# Reading a Helical Groove: Designing a Minibinder for an F-BAR Protein

A tryptophan stands out on this target: a broad aromatic side chain with an arginine close by and a greasy helical strip alongside. The target is an F-BAR domain-containing protein from Adineta, and the sequence shown may be one domain of it. F-BAR domains are best known for binding and bending membranes.

Target sequence: MTEQFRDCFVGEKGYDALKKLMRSGNELCTDIAKCWQERYDVEIAYAKGLRKNSEAFQKLAGRSKGSLVEALTTVSTQTNNESEAHNLLANVLLNKISLPMKNLTDTQSKARKPVNKEN

The tryptophan is Trp36 and the arginine Arg39. The strip runs through Ala85, Leu88, Leu89, Val92, Leu93 and Ile97, interrupted by the positive charge of Lys96, and continues to Pro100, Met101 and Leu104.

The binder is a 75-residue helical minibinder.

Starting design: MSSAEAKIFVFLIFQLLFSGQDELAEKILEALSKELDPDTDRELRKIFEKIRDDKGLSPTEKVKLFEEMLDIVSR

Computed backbone of the complex, before any changes:
């Protein structure tokens, strides 16, 4: 039941909710950046698992004959390609989303010298 | 719209495309497009359509296109 609320980030309401979250404050941006860093860890772990699985399929291809060799080699190659994609995705999330969002938060803290502006 | 906000929506669009939820991805893109200047929107849509329509793309090629989408909204 509670797992169903995740769907609120999908569709028109998901867009509005995300937009409001981004505008609500610096603390929320910090927590969102942390979530992206956690996603980086997940993607790295998944890529490692896929690489090991690709190697297992590669070994099975070596013990096979006929068209099964080609099929298992294809599965191994595609699994490894998927592993590489998730490594790349992890780095993209870190370098293009998480770190820039963290740097923005840090910049706002360092730009603390008030210029005597309040609303 | 801030670059940080746009990147979150671009990631959501990409995840929906990656999972085959093309119609929902397009709805999110339409909402984002209202916040973008026309040139940025046009560039972003070209990449969206390539990811959606080109069945020959490898997973790595899709991630590279996603990175391009992030770069476009960061300018």
């Amino acid at each position: 039941m509670t797992e169903q609320f995740r769907d609120c980030f999908v569709g028109e309401k998901g867009y509005d909710a995300l937009k409001k979250l981004m505008r609500s404050g610096n603390e929320l941006c910090t927590d969102i950046a942390k979530c992206w860093q956690e996603r980086y860890d997940v993607e790295i772990a998944y890529a490692k698992g896929l690489r090991k699985n690709s190697e297992a399929f590669q070994k099975l291809a070596g013990r096979s004959k006929g068209s099964l060799v080609e099929a298992l080699t294809t599965v191994s190659t595609q699994t490894n390609n998927e592993s590489e994609a998730h490594n790349l995705l992890a780095n993209v999330l870190l370098n293009k989303i998480s770190l820039p969002m963290k740097n923005l938060t840090d910049t706002q803290s360092k730009a603390r010298k008030p210029v005597n502006k309040e609303n | 719209m801030s670059s940080a906000e746009a990147k979150i929506f671009v990631f959501l669009i990409f995840q929906l495309l990656f999972s085959g939820q093309d119609e929902l991805a397009e709805k999110i893109l339409e909402a984002l497009s209202k916040e973008l200047d026309p040139d940025t929107d046009r560039e972003l849509r070209k990449i969206f359509e390539k990811i959606r329509d080109d069945k020959g793309l490898s997973p790595t090629e899709k991630v590279k296109l996603f990175e391009e989408m992030l770069d476009i909204v960061s300018r």

In its first helix, Phe11 rests on Trp36 and Leu93, while Lys7 hydrogen-bonds to the backbone of Lys96. In its fourth, Val63, Phe66 and Leu70 cover the greasy strip, and Glu67 and Asp71 form salt bridges with Lys96. The second helix adds smaller contacts near the target's Tyr15.

Both the structures and the binding effects are computed, by scoring interfaces that a model generated; nothing here was measured. Each variant is compared with the parent sequence, the best design up to that point.

## 1. p.Glu67Tyr and p.Asp71Arg

The first variant changes two acidic residues on helix 4, p.Glu67Tyr and p.Asp71Arg. Together they are predicted to be severely damaging, so the parent sequence stays. Both original side chains pair with the target's Lys96, and Glu67 also touches Val92. The replacements remove both negative charges, a likely reason the model no longer places this region reliably.

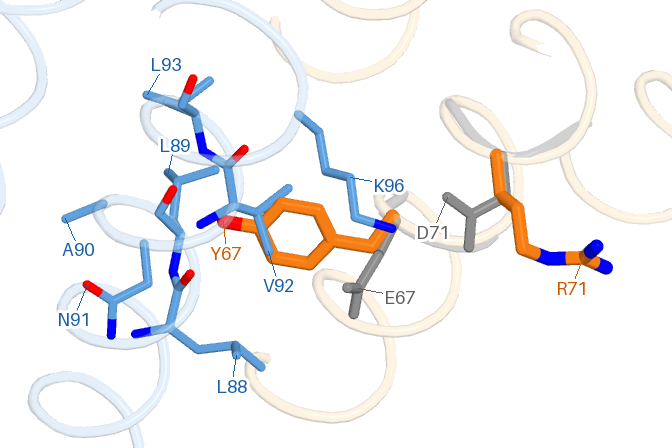
p.Glu67Tyr and p.Asp71Arg laid onto the earlier pose, near Val92 and Lys96; old side chains are gray, new ones orange and target residues blue. The close-ups each come from a single predicted structure, whose polar contacts are dashed; only those that persist from model to model count as bonds in the text.

## 2. p.Phe11Glu and p.Glu67Asp

Next come p.Phe11Glu on helix 1 and p.Glu67Asp on helix 4. The calculation strongly disfavors the pair, and the parent is unchanged. Phe11 covers the target's Trp36 and Leu93, a setting where a charged glutamate probably fits poorly. Asp67 keeps its charge on a shorter side chain, but its share of the loss can't be separated. Neither new contact is modelled with confidence.

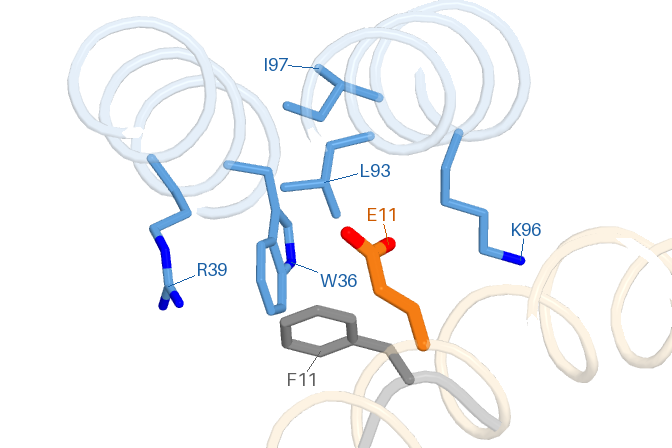
p.Phe11Glu beside the target's Trp36, Arg39 and Leu93.

## 3. p.Gln15Met

Here a single helix 1 residue changes, p.Gln15Met. The variant ranks lower and is not kept. In the parent, Gln15 only grazes the target's Arg39. Methionine gives up the polar amide, which may suit a charged neighbor less well, though so light a contact explains little by itself. The new side chain has no dependable placement.

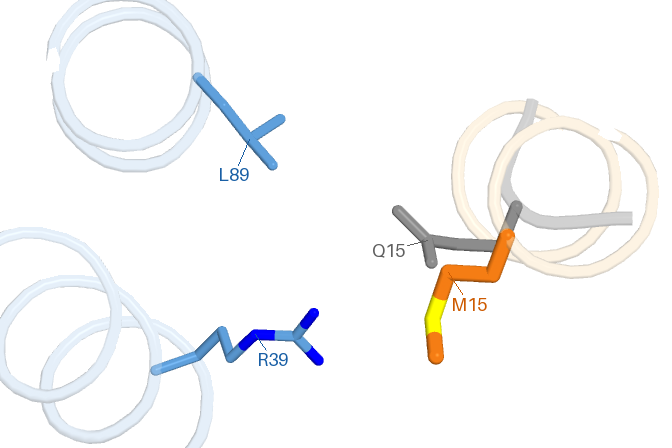
p.Gln15Met near the target's Arg39 and Leu89.

## 4. p.Ala31Val and p.Leu70Phe

This variant enlarges two hydrophobic residues: p.Ala31Val on helix 2 and p.Leu70Phe on helix 4. Its modelled interaction gets much weaker, so the parent carries on. Ala31 sits against the target's Tyr15, and Leu70 against Lys96 and Ile97. Both replacements stay greasy, so extra bulk is the likelier problem, but the model gives no trustworthy new contacts to confirm it.

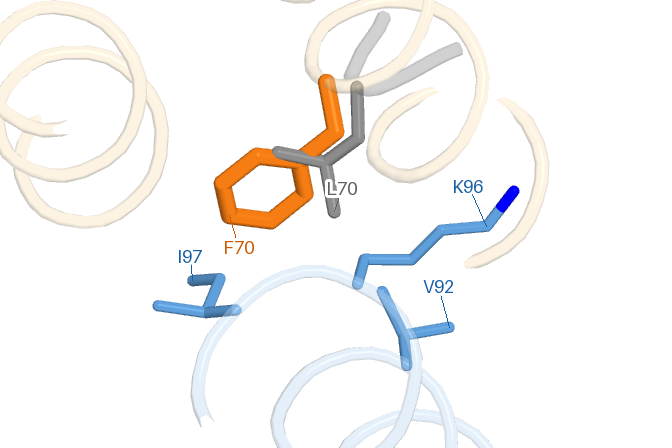
p.Leu70Phe beside the target's Val92, Lys96 and Ile97.

## 5. p.Phe9Met and p.Phe66Tyr

Two phenylalanines are replaced, with p.Phe9Met on helix 1 and p.Phe66Tyr on helix 4. The pair is predicted to bind far worse and is dropped. Phe9 touches the target's Tyr15 and Leu18; Phe66 lies on Leu89, Val92 and Leu93. Tyrosine brings a polar hydroxyl to that greasy patch, a possible cost, but the two effects remain tangled and the new placements uncertain.

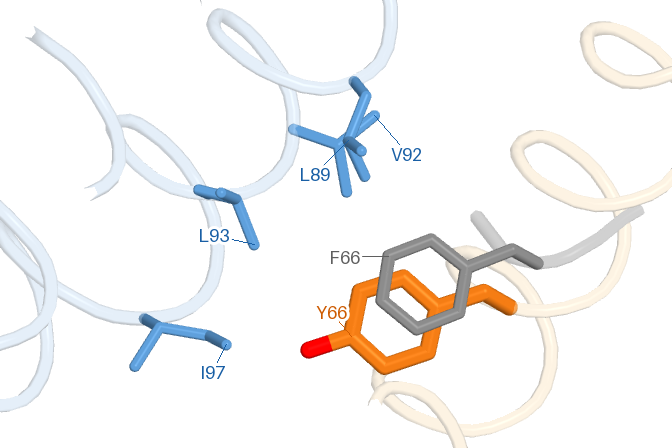
p.Phe66Tyr against the target's Leu89, Val92 and Leu93.

## 6. p.Ala4Phe

Near the start of helix 1, the replacement is p.Ala4Phe. It is predicted to bind better and becomes the new parent sequence. Ala4 merely brushes the target's Met22 and Met101, whereas Phe4 covers Pro100, Met101 and Leu104. The larger hydrophobic surface probably helps. The pose also shifts, and the side-chain contacts of Met1 with Tyr15, Glu5 with Met22 and Lys7 with Lys96 disappear, although Lys7 keeps its backbone hydrogen bond.

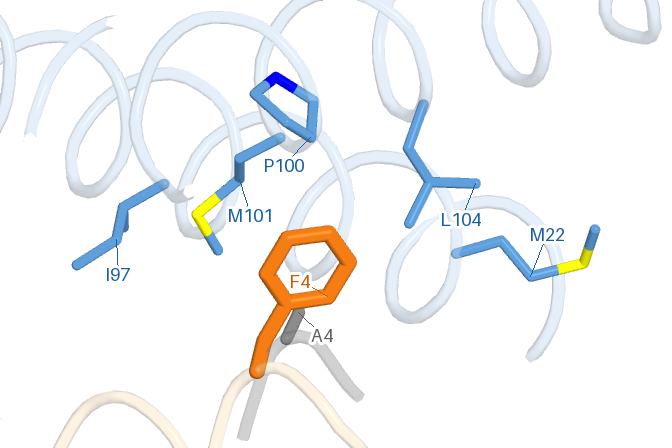
p.Ala4Phe near the target's Pro100, Met101 and Leu104.

## 7. p.Leu29Phe and p.Leu36Ile

Now p.Leu29Phe on helix 2 joins p.Leu36Ile in a loop. The variant is disfavored by the calculation, and the Phe4 parent remains. None of these side chains, old or new, holds a steady contact with the target. The contacts therefore don't explain the drop; an effect on the binder's own packing is possible but isn't shown.

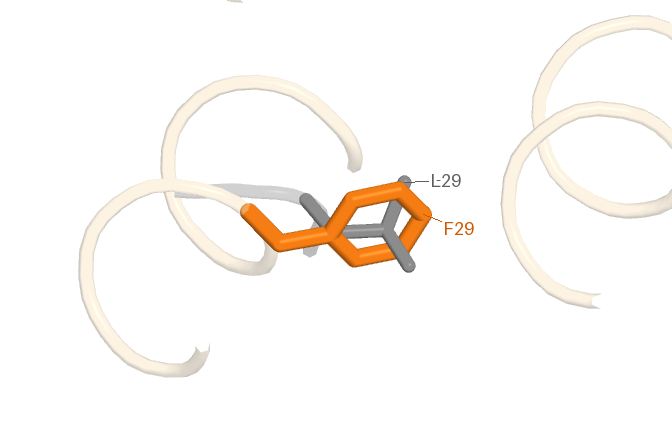
p.Leu29Phe on helix 2, with no target residue close enough to be drawn.

## 8. p.Glu67Arg and p.Leu70Lys

Helix 4 receives two positive charges through p.Glu67Arg and p.Leu70Lys. The modelled interaction gets far weaker, and the parent stands. Glu67 touches the target's Val92 and Lys96 and forms a salt bridge with that lysine; Leu70 covers Lys96 and Ile97. Placing positive charge next to Lys96 likely causes repulsion, and the model can't settle either new side chain.

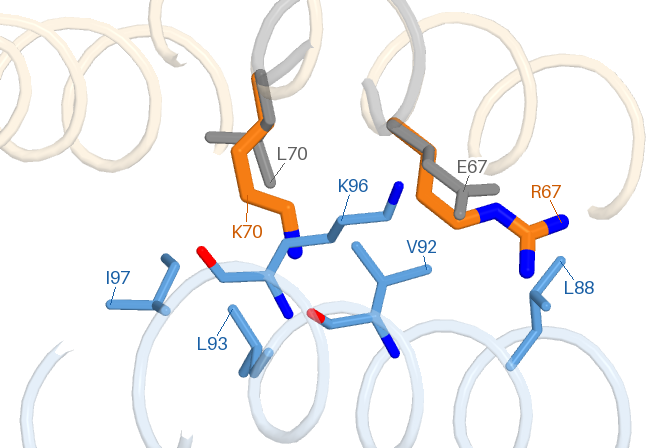
p.Glu67Arg and p.Leu70Lys laid onto the earlier pose, near the target's Val92, Lys96 and Ile97.

## 9. p.Val63Gly

This is a single helix 4 replacement, p.Val63Gly. It is predicted to be highly damaging and isn't carried forward. Val63 sits on the target's Ala85, Leu88 and Leu89. Glycine has no side chain to cover them, which is the simplest explanation for the loss of a dependable interface here.

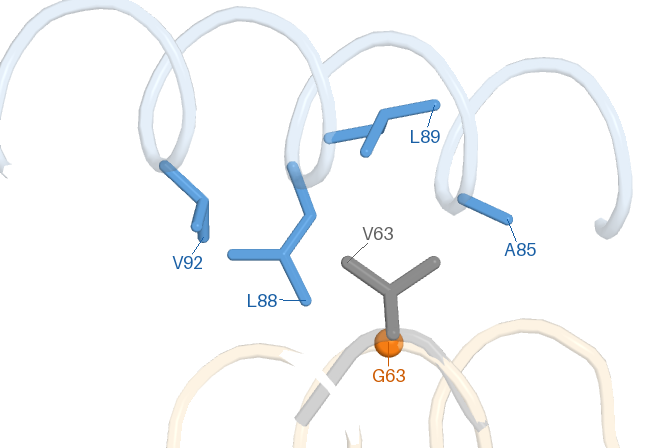
p.Val63Gly laid onto the earlier pose, by the target's Ala85, Leu88 and Leu89.

## 10. p.Phe4Met and p.Lys7Arg

Two helix 1 positions change, p.Phe4Met and p.Lys7Arg. The variant ranks lower, leaving the parent in place. Met4 still reaches the target's Pro100 and Met101 but not Leu104. Arg7 keeps the hydrogen bond to the backbone of Lys96, and Ile8 gains contact with Trp36. Losing the aromatic ring at position 4 may matter, though the arginine's effect isn't isolated.

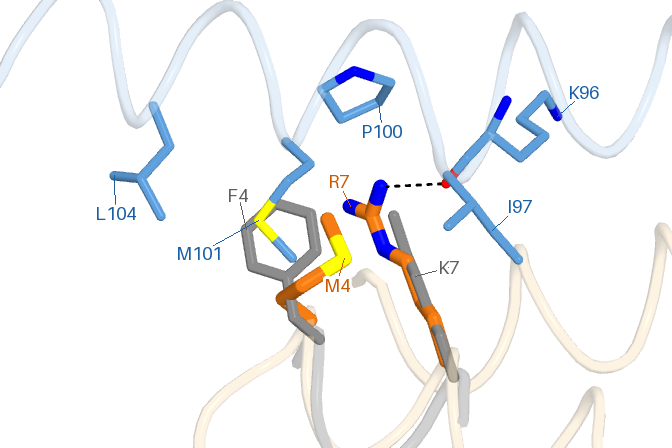
p.Phe4Met and p.Lys7Arg near the target's Lys96, Pro100 and Met101.

## 11. p.Phe4Tyr and p.Leu70Val

Position 4 changes again, in p.Phe4Tyr, alongside p.Leu70Val on helix 4. The pair is predicted to be advantageous, and both replacements enter the parent sequence. Tyr4 now touches the target's Cys29 and Met101, and Val70 keeps Ile97 while leaving Lys96. Lys7 also gains contact with Ile97. The smaller valine may ease the fit, but this variant can't say which replacement helps.

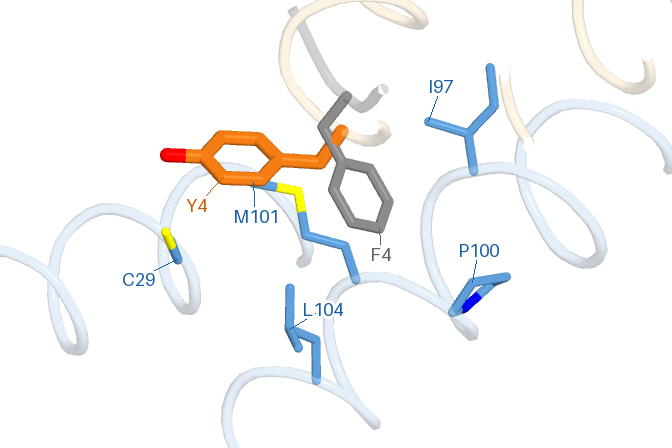
p.Phe4Tyr near the target's Cys29, Pro100 and Met101.

## 12. p.Glu23Gly

On helix 2, the change is p.Glu23Gly. It is predicted to be tolerated, ranking level with the parent, which is retained. Neither residue holds a steady contact with the target, consistent with the neutral result.

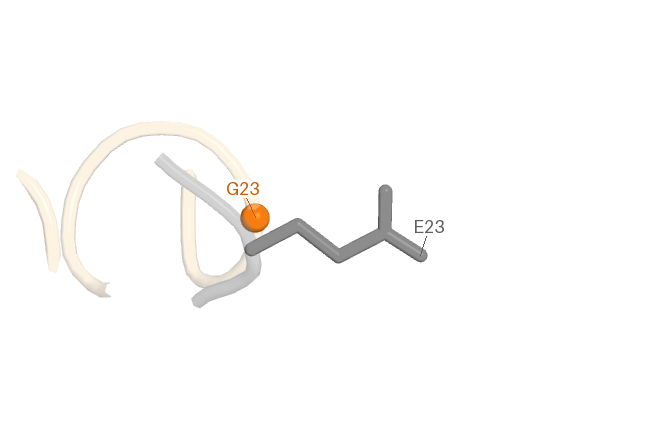
p.Glu23Gly on helix 2, with no target residue close enough to be drawn.

## 13. p.Val63Phe

Position 63 is tested with a larger side chain, p.Val63Phe. The modelled interaction gets weaker, and valine stays. Yet Phe63 holds Ala85, Leu88 and Leu89 and adds His86. The pose shifts, with Tyr4 and Glu5 gaining contacts at the target's Met22, including a hydrogen bond from Tyr4 to its backbone. The added contacts don't explain the lower rank.

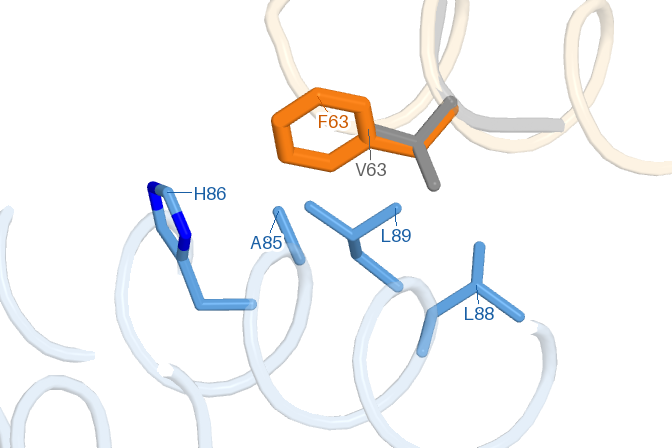
p.Val63Phe near the target's Ala85, His86, Leu88 and Leu89, with the old binder laid onto the new pose.

## 14. p.Tyr4Val and p.Glu67Arg

Helix 1 takes p.Tyr4Val while helix 4 takes p.Glu67Arg. The calculation ranks this variant far lower, so neither is kept. Val4 retains Met101 but loses Cys29. Arg67 still touches Val92, but the contact and salt bridge with the target's Lys96 are gone, as expected when two positive charges face each other. The pose moves too, and the two contributions can't be divided.

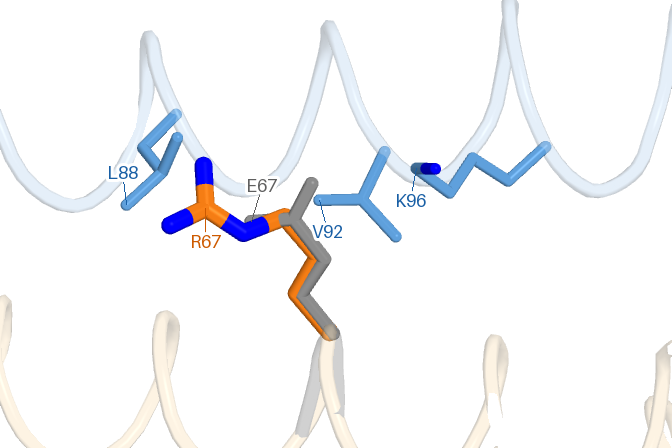
p.Glu67Arg near the target's Val92 and Lys96, with the old binder laid onto the new pose.

## 15. p.Lys7Asp and p.Val70Tyr

The next variant combines p.Lys7Asp on helix 1 with p.Val70Tyr on helix 4. It is predicted to bind much worse, and the parent holds. Lys7 hydrogen-bonds to the backbone of the target's Lys96 and touches Ile97, which Val70 also covers. A short acidic side chain probably can't replace the lysine's role, while tyrosine adds bulk; no confident contacts emerge for either.

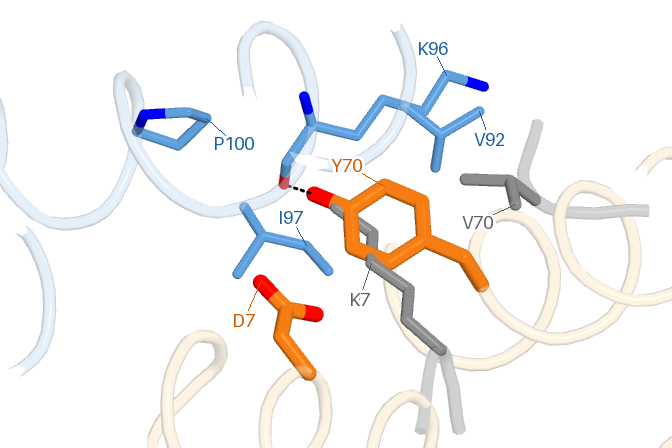
p.Lys7Asp and p.Val70Tyr near the target's Lys96 and Ile97.

## 16. p.Tyr4Phe

A lone replacement, p.Tyr4Phe, restores the earlier phenylalanine. The predicted effect is negligible, and the parent keeps Tyr4. Phe4 trades Cys29 for Pro100 and Leu104 while holding Met101. Either aromatic ring seems to serve here, so the hydroxyl is probably not decisive.

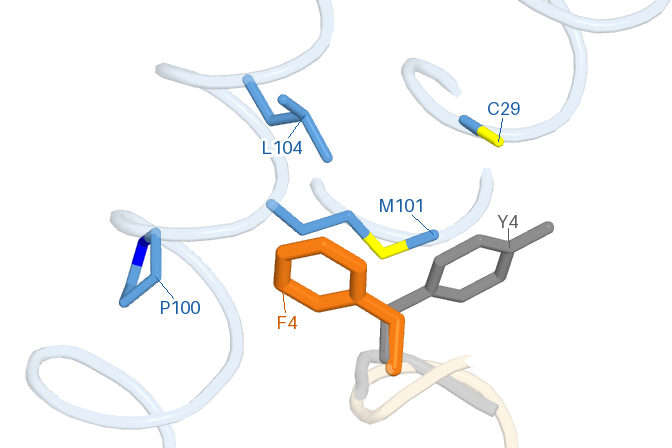
p.Tyr4Phe near the target's Cys29, Pro100, Met101 and Leu104.

## 17. p.Thr60Leu and p.Asp71Glu

Helix 4 changes at both ends of its contact surface, with p.Thr60Leu and p.Asp71Glu. The pair is predicted to be severely damaging and is set aside. Thr60 lightly meets the target's Asn81, Glu84, Ala85 and Leu88; Asp71 contacts and pairs with Lys96. Glutamate preserves the charge, so charge loss isn't the cause. Leucine's bulk or glutamate's extra length may disturb the fit, but neither is isolated.

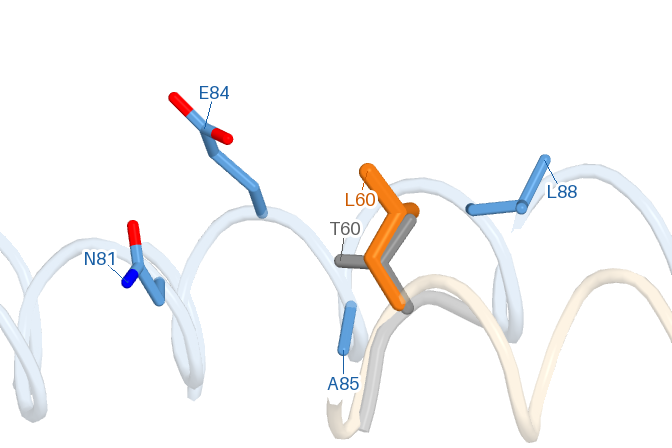
p.Thr60Leu near the target's Asn81, Glu84, Ala85 and Leu88.

## 18. p.Phe18Asn and p.Thr60Val

This variant pairs p.Phe18Asn on helix 1 with p.Thr60Val on helix 4. It is favored by the calculation, and both replacements are adopted. Position 18 has no steady target contact before or after. Val60 settles on Glu84 and Ala85, where threonine made only light contact. Its more hydrophobic side chain may help against Ala85, but the asparagine could also contribute.

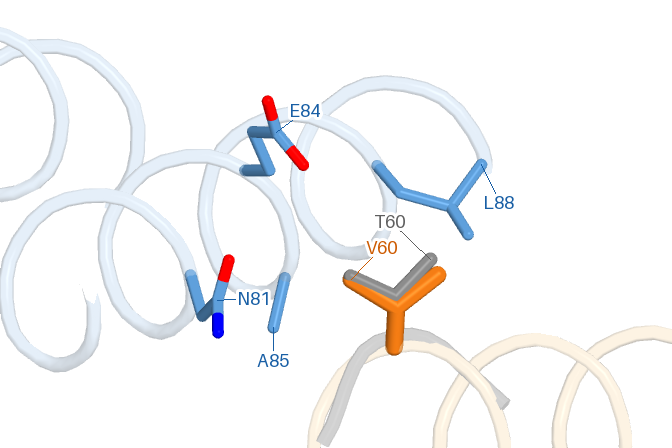
p.Thr60Val near the target's Glu84 and Ala85.

## The best design and its lessons

The last parent sequence is the overall best, predicted to bind far better than the starting design, with a confidently modelled interface. It carries p.Ala4Tyr, p.Phe18Asn, p.Thr60Val and p.Leu70Val.

Final design: MSSYEAKIFVFLIFQLLNSGQDELAEKILEALSKELDPDTDRELRKIFEKIRDDKGLSPVEKVKLFEEMVDIVSR

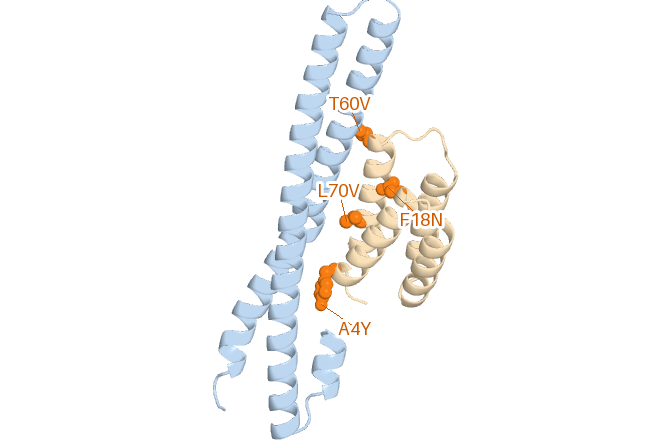
The whole final complex, with the target pale blue, the binder pale orange and the side chains that differ from the start shown as orange spheres.

The predictions favor a binder that meets this target with its first and fourth helices. At position 4, an aromatic side chain near Met101 is the preferred choice: phenylalanine and tyrosine rank alike, while the variants with methionine or valine do worse, each alongside another change. Phe11 covers Trp36 and Leu93, and Phe66 covers Leu89, Val92 and Leu93; both are best left alone, though each was tested only in a pair.

Position 63 wants a mid-sized hydrophobic residue. Valine outranks both glycine and phenylalanine in single replacements, the clearest size lesson here. Valine also appears in the best design at positions 60 and 70, where the variants with larger side chains fare badly, but always in company.

Around the target's Lys96, keep Glu67, Asp71 and Lys7. Every variant changing either acid ranks far lower, even when the negative charge survives, so length may matter as well as charge. Lys7 supplies a hydrogen bond to the Lys96 backbone; its arginine and aspartate variants rank lower, again in pairs.

What to avoid, then, is positive charge facing Lys96, charge against Trp36, and bulk added merely to gain contacts. Residues away from the target deserve care too: p.Glu23Gly is neutral, but the Leu29 and Leu36 pair is not.